# Shaping an antibody interface against FlhD

The target is the flagellar transcriptional regulator FlhD from Paraburkholderia: MQDRTLTKKSDSLQAIAAFNQSYLLLAQRMLAEDREQAKRALGLSDSMATRICSLTASEIEVLAESSDVICQFRVDAAPGRA

The starting antibody Fv, numbered sequentially along each chain, is: VH: QVQLVQSGAEVKKPGSSVKVSCKASGGNIVSMEISWVRQAPGQGLEWMGWIIALFDKTNYAQKFQGRVIITADESSNTAYMELNSLKSEDTAVYYCAKKSAIKHPEEPGKTSPVIDIWGQGTMVTVSS VL: DIVLTQTPLSLPVSLGDQASISCRSSQSLLDSNGDNHLHWYLQKPGQSPKLLIYKASNRFSGVPDRFSGSGSGTDFTLKISRVEAEDLGVYFCSQDVPNSPLTFGAGTKLELK

All structures and binding outcomes here are computer predictions rather than measurements.

## The heavy-chain loops and their light-chain neighbors

The first variant carries heavy-chain I52E and F55Y in CDR-H2. I52 rests against target L63 and S66, and F55 against target L63, S67 and I70. In this variant, predicted recognition of the target is far poorer than in the starting design. No reliable pose emerges, so the new contacts are unknown. Burying a charge and a hydroxyl beside nonpolar side chains may be costly, and neither mutation is kept.

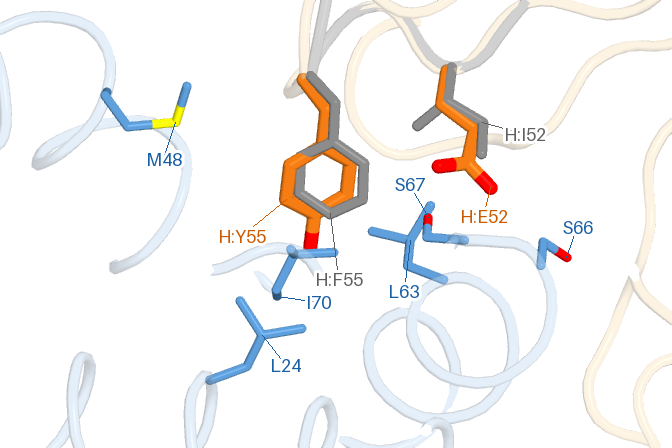
Heavy-chain I52E and F55Y are overlaid on the earlier pose near target L63, S66 and I70, with old side chains gray, new ones orange and target residues blue. The close-ups each come from a single predicted structure, whose polar contacts are dashed; the description keeps to bonds found in a majority of the models.

Next come heavy-chain W50N and light-chain P98I. W50 grazes target S66, while P98 lies against target E65. With the starting design as the baseline, predicted affinity stays about level. Light-chain I98 adds target L13, but heavy-chain N50 has no stable contact and heavy-chain I52 loses target L63. Gains and losses may cancel, and the starting design stands.

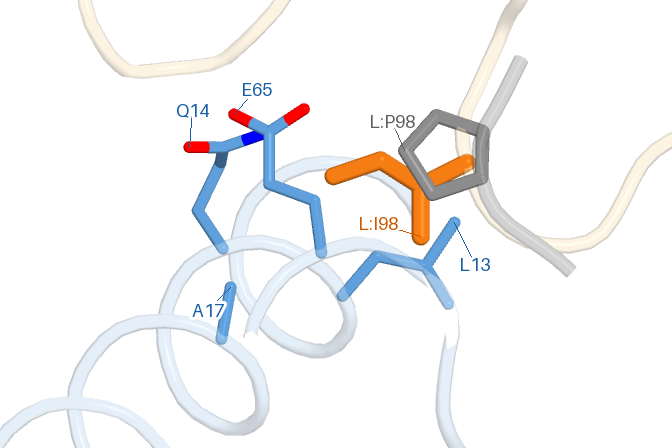
Light-chain P98I is shown with target L13 and E65.

Another variant combines heavy-chain S31T, L54R and F55Y with light-chain S28Y. S31 meets target E59, L54 sits among target M48, R51 and L55, F55 covers target L63, S67 and I70, and S28 skims target L6. The prediction is a large regression, so the set is dropped. The complex cannot be placed reliably, although an arginine beside target R51 could plausibly cause repulsion. Heavy-chain F55Y is again a suspect, but has not been tested alone.

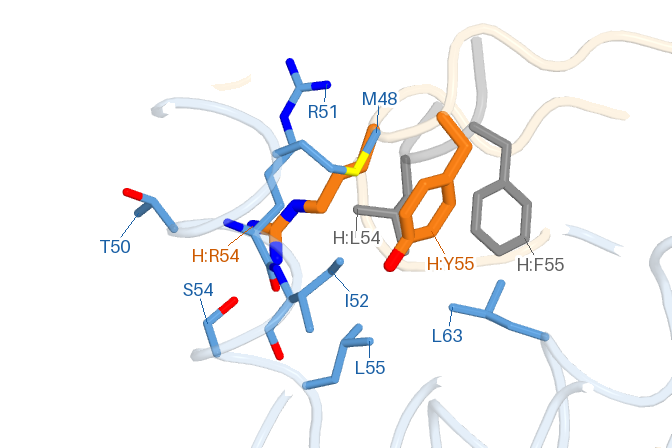
Heavy-chain L54R and F55Y are overlaid on the earlier pose near target M48, R51, L55 and L63.

Heavy-chain E33G, A101V and P113A arrive with light-chain L102P. E33 hydrogen-bonds to target S66, A101 touches target S58 and E61, and P113 lies against target E61, V62 and E65. L102 has no stable target contact. Introducing these mutations sharply decreases predicted affinity, and none is kept. Heavy-chain V101 retains its partners, but G33 loses the hydrogen bond and A113 only brushes the helix. Light-chain N33 also lets go of target Q14. Trimming the contacting side chains probably hurts, and the new proline may distort CDR-L3.

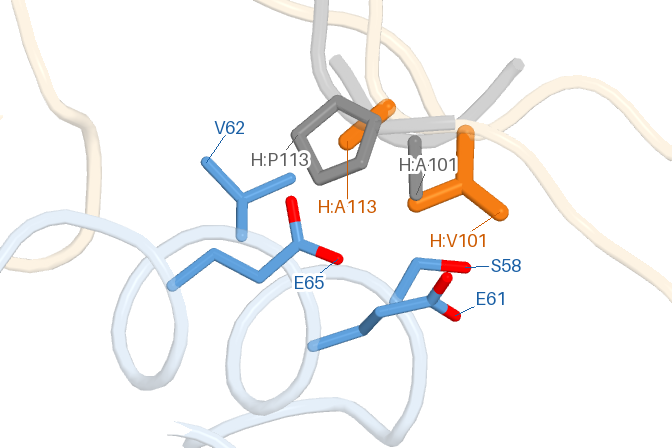
Heavy-chain A101V and P113A are shown with target S58, E61, V62 and E65.

## Along the target's acidic helix

Heavy-chain S31K and light-chain P98L replace residues touching target E59 and E65, respectively. The modeled complex suggests that the pair tightens binding, making this the best design so far. Heavy-chain K31 forms a salt bridge with target E59, hydrogen-bonds to the backbone of target S54 and leans on target L55. Light-chain L98 reaches target L13 while keeping E65. Lysine's long stem and charged tip seem suited to a leucine beside a glutamate, though either mutation could supply the gain.

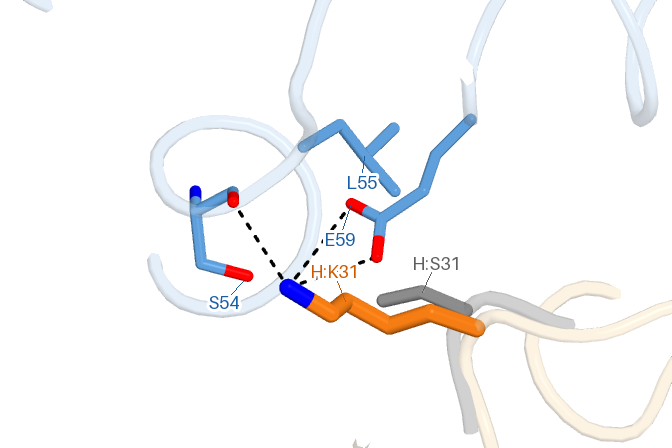
Heavy-chain S31K is shown with target S54, L55 and E59.

On that background, heavy-chain P113V replaces the CDR-H3 proline lying against target E61, V62 and E65. The variant is predicted to bind better and is carried forward. The valine touches target V62 and E65, while heavy-chain T111 now presses against target E61. A branched nonpolar side chain may fit target V62 better, or removing proline may let the loop settle. Some contacts elsewhere disappear, so a better prediction need not mean more contacts.

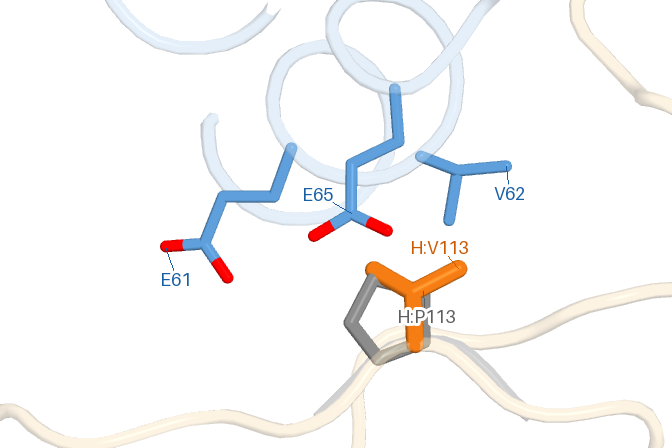
Heavy-chain P113V is shown with target E61, V62 and E65.

The next variant combines heavy-chain K31S and V113I with light-chain F60L and L98G. K31 holds target S54, L55 and E59, V113 meets target V62 and E65, and F60 has no stable contact. In the current model, L98 lies along target L6, K9, S10 and L13. Predicted recognition is poorer, and the variant is set aside. Heavy-chain S31 keeps only target E59, without the salt bridge, and light-chain G98 scarcely reaches target L13. Those losses seem likelier causes than heavy-chain I113, which still fits against the helix.

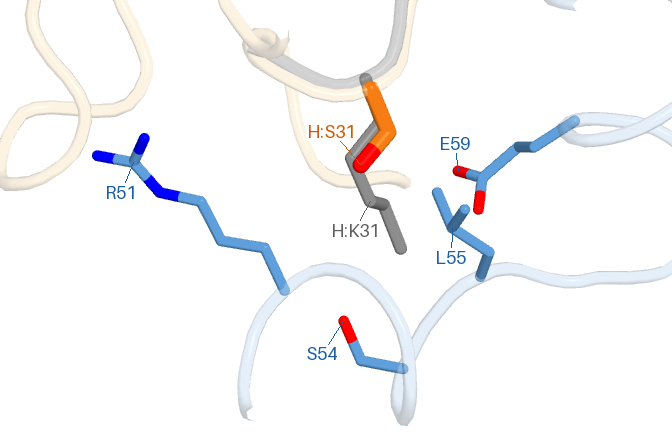
Heavy-chain K31S is shown with target S54, L55 and E59.

Heavy-chain A101L and V113S are then joined by light-chain S28T and L98F. A101 touches target S58 and E61, V113 touches target V62 and E65, S28 grazes target L6, and L98 lines the target's N-terminal helix. Relative to the best design so far, the set greatly lowers predicted affinity and is dropped. Heavy-chain L101 adds target V62, and light-chain T28 settles against target L6. However, heavy-chain S113 trades its packing for a hydrogen bond to target E65, and light-chain F98 touches just target L13 and E65. The lost packing may outweigh these additions.

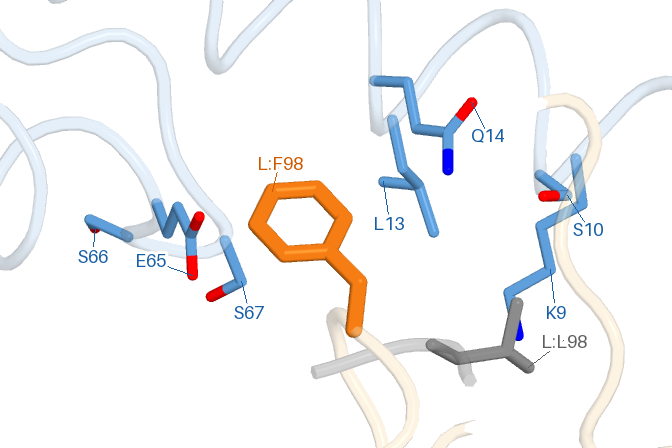
Light-chain L98F is shown with target K9, S10, L13 and E65.

Heavy-chain K31T and light-chain L98K alter the lysine paired with target E59 and the leucine spanning target L6 to L13. The computed result is a step back, so both earlier residues stay. Heavy-chain T31 touches target L55 and hydrogen-bonds to target E59, while light-chain K98 retains only target L13. A neutral hydrogen bond may not replace the salt bridge, and the new lysine may sit poorly near target K9.

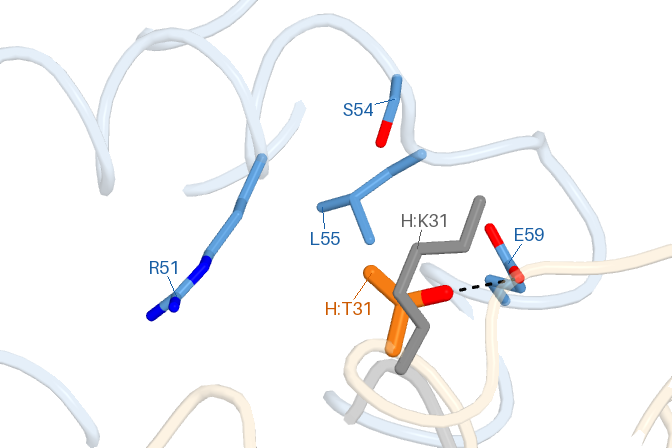
Heavy-chain K31T is shown with target S54, L55 and E59.

## CDR-L3 and the target's glutamates

Heavy-chain I102L now accompanies light-chain Q27S, V97Y and N99R. I102 has no stable contact, Q27 touches target L6, V97 skims target L6, S10 and L13, and N99 hydrogen-bonds to the backbone of target E65. Introducing these mutations increases predicted affinity, and all are carried forward. Light-chain Y97 lies against target L6 and S10, while light-chain R99 touches target L13 and forms a salt bridge with target E65. Light-chain S27 makes only glancing contact, and heavy-chain L102 none that lasts. The aromatic ring and charge pair are the likeliest contributors, though neither is isolated.

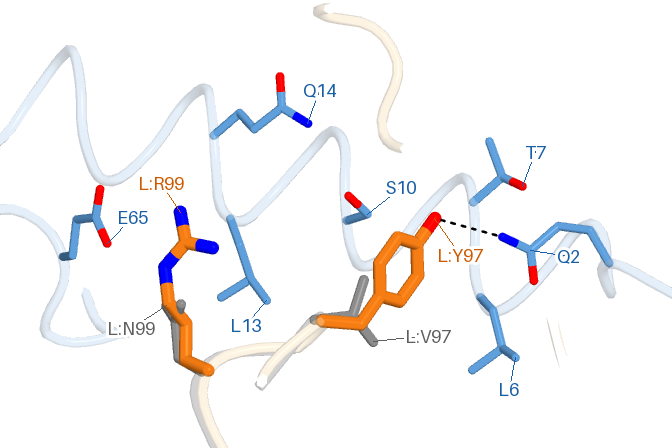
Light-chain V97Y and N99R are shown with target L6, S10, L13 and E65.

Heavy-chain K31H and T111K change the residues that form a salt bridge with target E59 and a hydrogen bond with target E61, respectively. The modeled complex suggests essentially unchanged binding, and the pair is not kept. Heavy-chain H31 hydrogen-bonds to target S54 and E59, while heavy-chain K111 forms a salt bridge with target E61. The charge pair gained may offset the one lost.

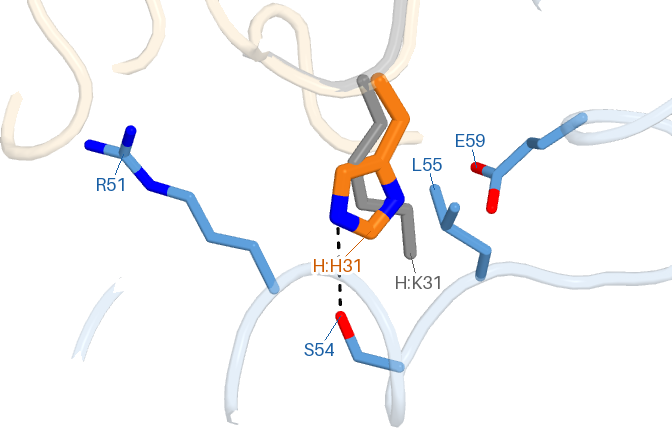
Heavy-chain K31H is shown with target S54, L55 and E59.

## The CDR-L1 rim and CDR-H2

Light-chain S28T changes a serine that now has no stable target contact. The variant is predicted to bind about equally and is not adopted. The threonine only brushes target D3 and T7, probably too lightly to matter.

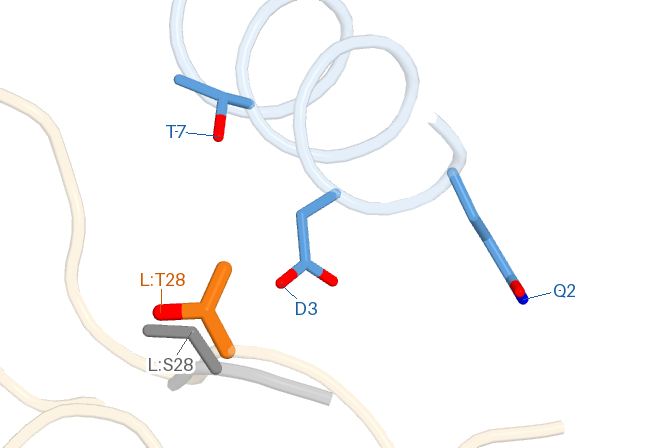
Light-chain S28T is shown with target Q2, D3 and T7.

Light-chain L30I also changes a residue without a lasting target partner. Predicted recognition is intact, and the best design so far stays. The isoleucine just grazes target Q2, suggesting that this position lies at the edge of the interface.

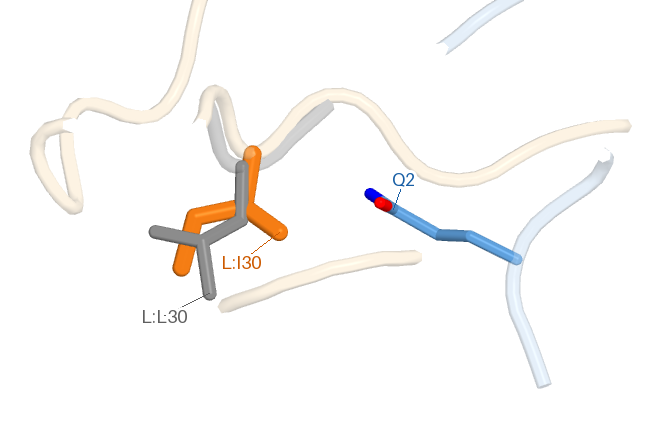
Light-chain L30I is shown with target Q2.

Heavy-chain I52V and A101T come with light-chain S27A and S28N. I52 touches target S66, A101 meets target S58 and E61, S27 skims target Q2 and L6, and S28 has no stable partner. The prediction shows no real change, so the set is not kept. Heavy-chain T101 adds a hydrogen bond to the backbone of target S58, and light-chain N28 meets target Q2. Heavy-chain V52 and light-chain A27 make only faint contact. The new polar contacts may do little more than repay the cost of displacing water.

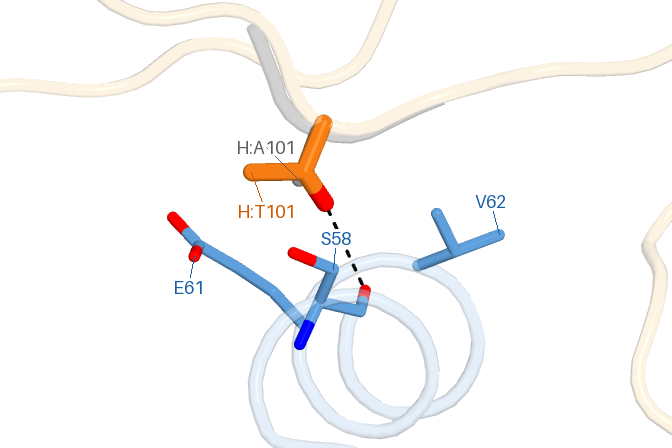
Heavy-chain A101T is shown with target S58, E61 and V62.

Heavy-chain L54I changes the leucine nestled among target M48, R51 and L55. Introducing it leaves predicted affinity about unchanged, and the leucine stays. Isoleucine keeps target M48 and R51 and exchanges L55 for L63, so this patch seems to accept either nonpolar shape.

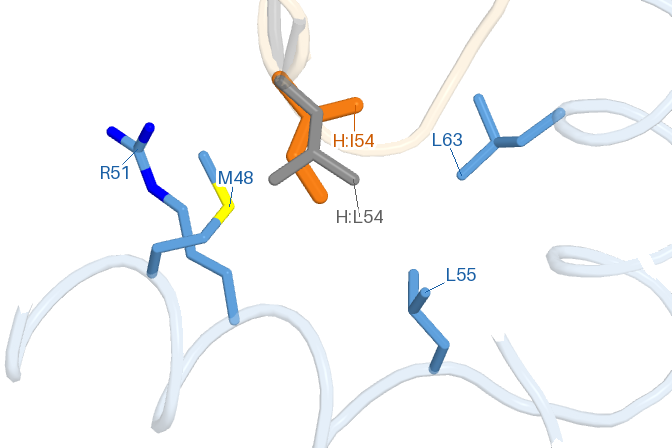
Heavy-chain L54I is shown with target M48, R51, L55 and L63.

## The whole interface

The overall best design carries heavy-chain S31K, I102L and P113V with light-chain Q27S, V97Y, P98L and N99R. It has a confidently modeled interface and is predicted to bind far better than the start.

Its sequence is: VH: QVQLVQSGAEVKKPGSSVKVSCKASGGNIVKMEISWVRQAPGQGLEWMGWIIALFDKTNYAQKFQGRVIITADESSNTAYMELNSLKSEDTAVYYCAKKSALKHPEEPGKTSVVIDIWGQGTMVTVSS VL: DIVLTQTPLSLPVSLGDQASISCRSSSSLLDSNGDNHLHWYLQKPGQSPKLLIYKASNRFSGVPDRFSGSGSGTDFTLKISRVEAEDLGVYFCSQDYLRSPLTFGAGTKLELK

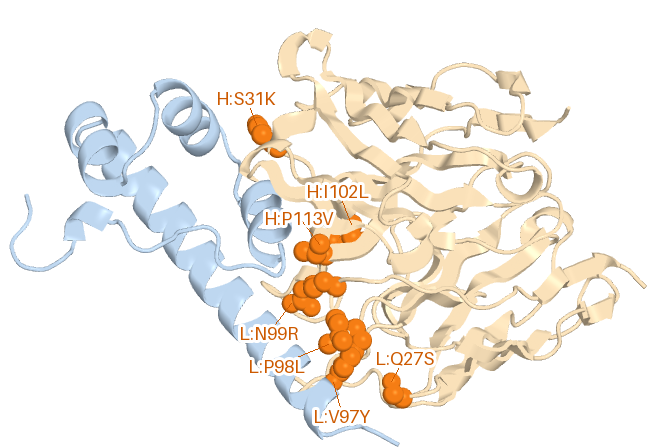
The final complex is shown with the target pale blue, the binder pale orange and the mutated side chains as orange spheres.

The predictions favor long, positively charged side chains facing the target's acidic residues: heavy-chain K31 at target E59, light-chain R99 at target E65 and the original heavy-chain K57 at target D68. The unmutated heavy-chain E74 pairs with target R51, and light-chain S32 and N33 hydrogen-bond to target D11 and Q14.

They also favor nonpolar or aromatic packing, with heavy-chain V113 at target V62, leucine or isoleucine at heavy-chain 54 near target M48, heavy-chain F55 at target L63 and I70, and light-chain Y97 and L98 along the N-terminal helix. Only heavy-chain P113V shows a predicted gain on its own, so the other gains are inferred from combinations.

Conservative changes at the CDR-L1 rim make little predicted difference. The predictions disfavor combinations that put charged or polar groups on the nonpolar face of CDR-H2, shrink heavy-chain 113, or swap heavy-chain K31 for a small residue while giving up light-chain L98.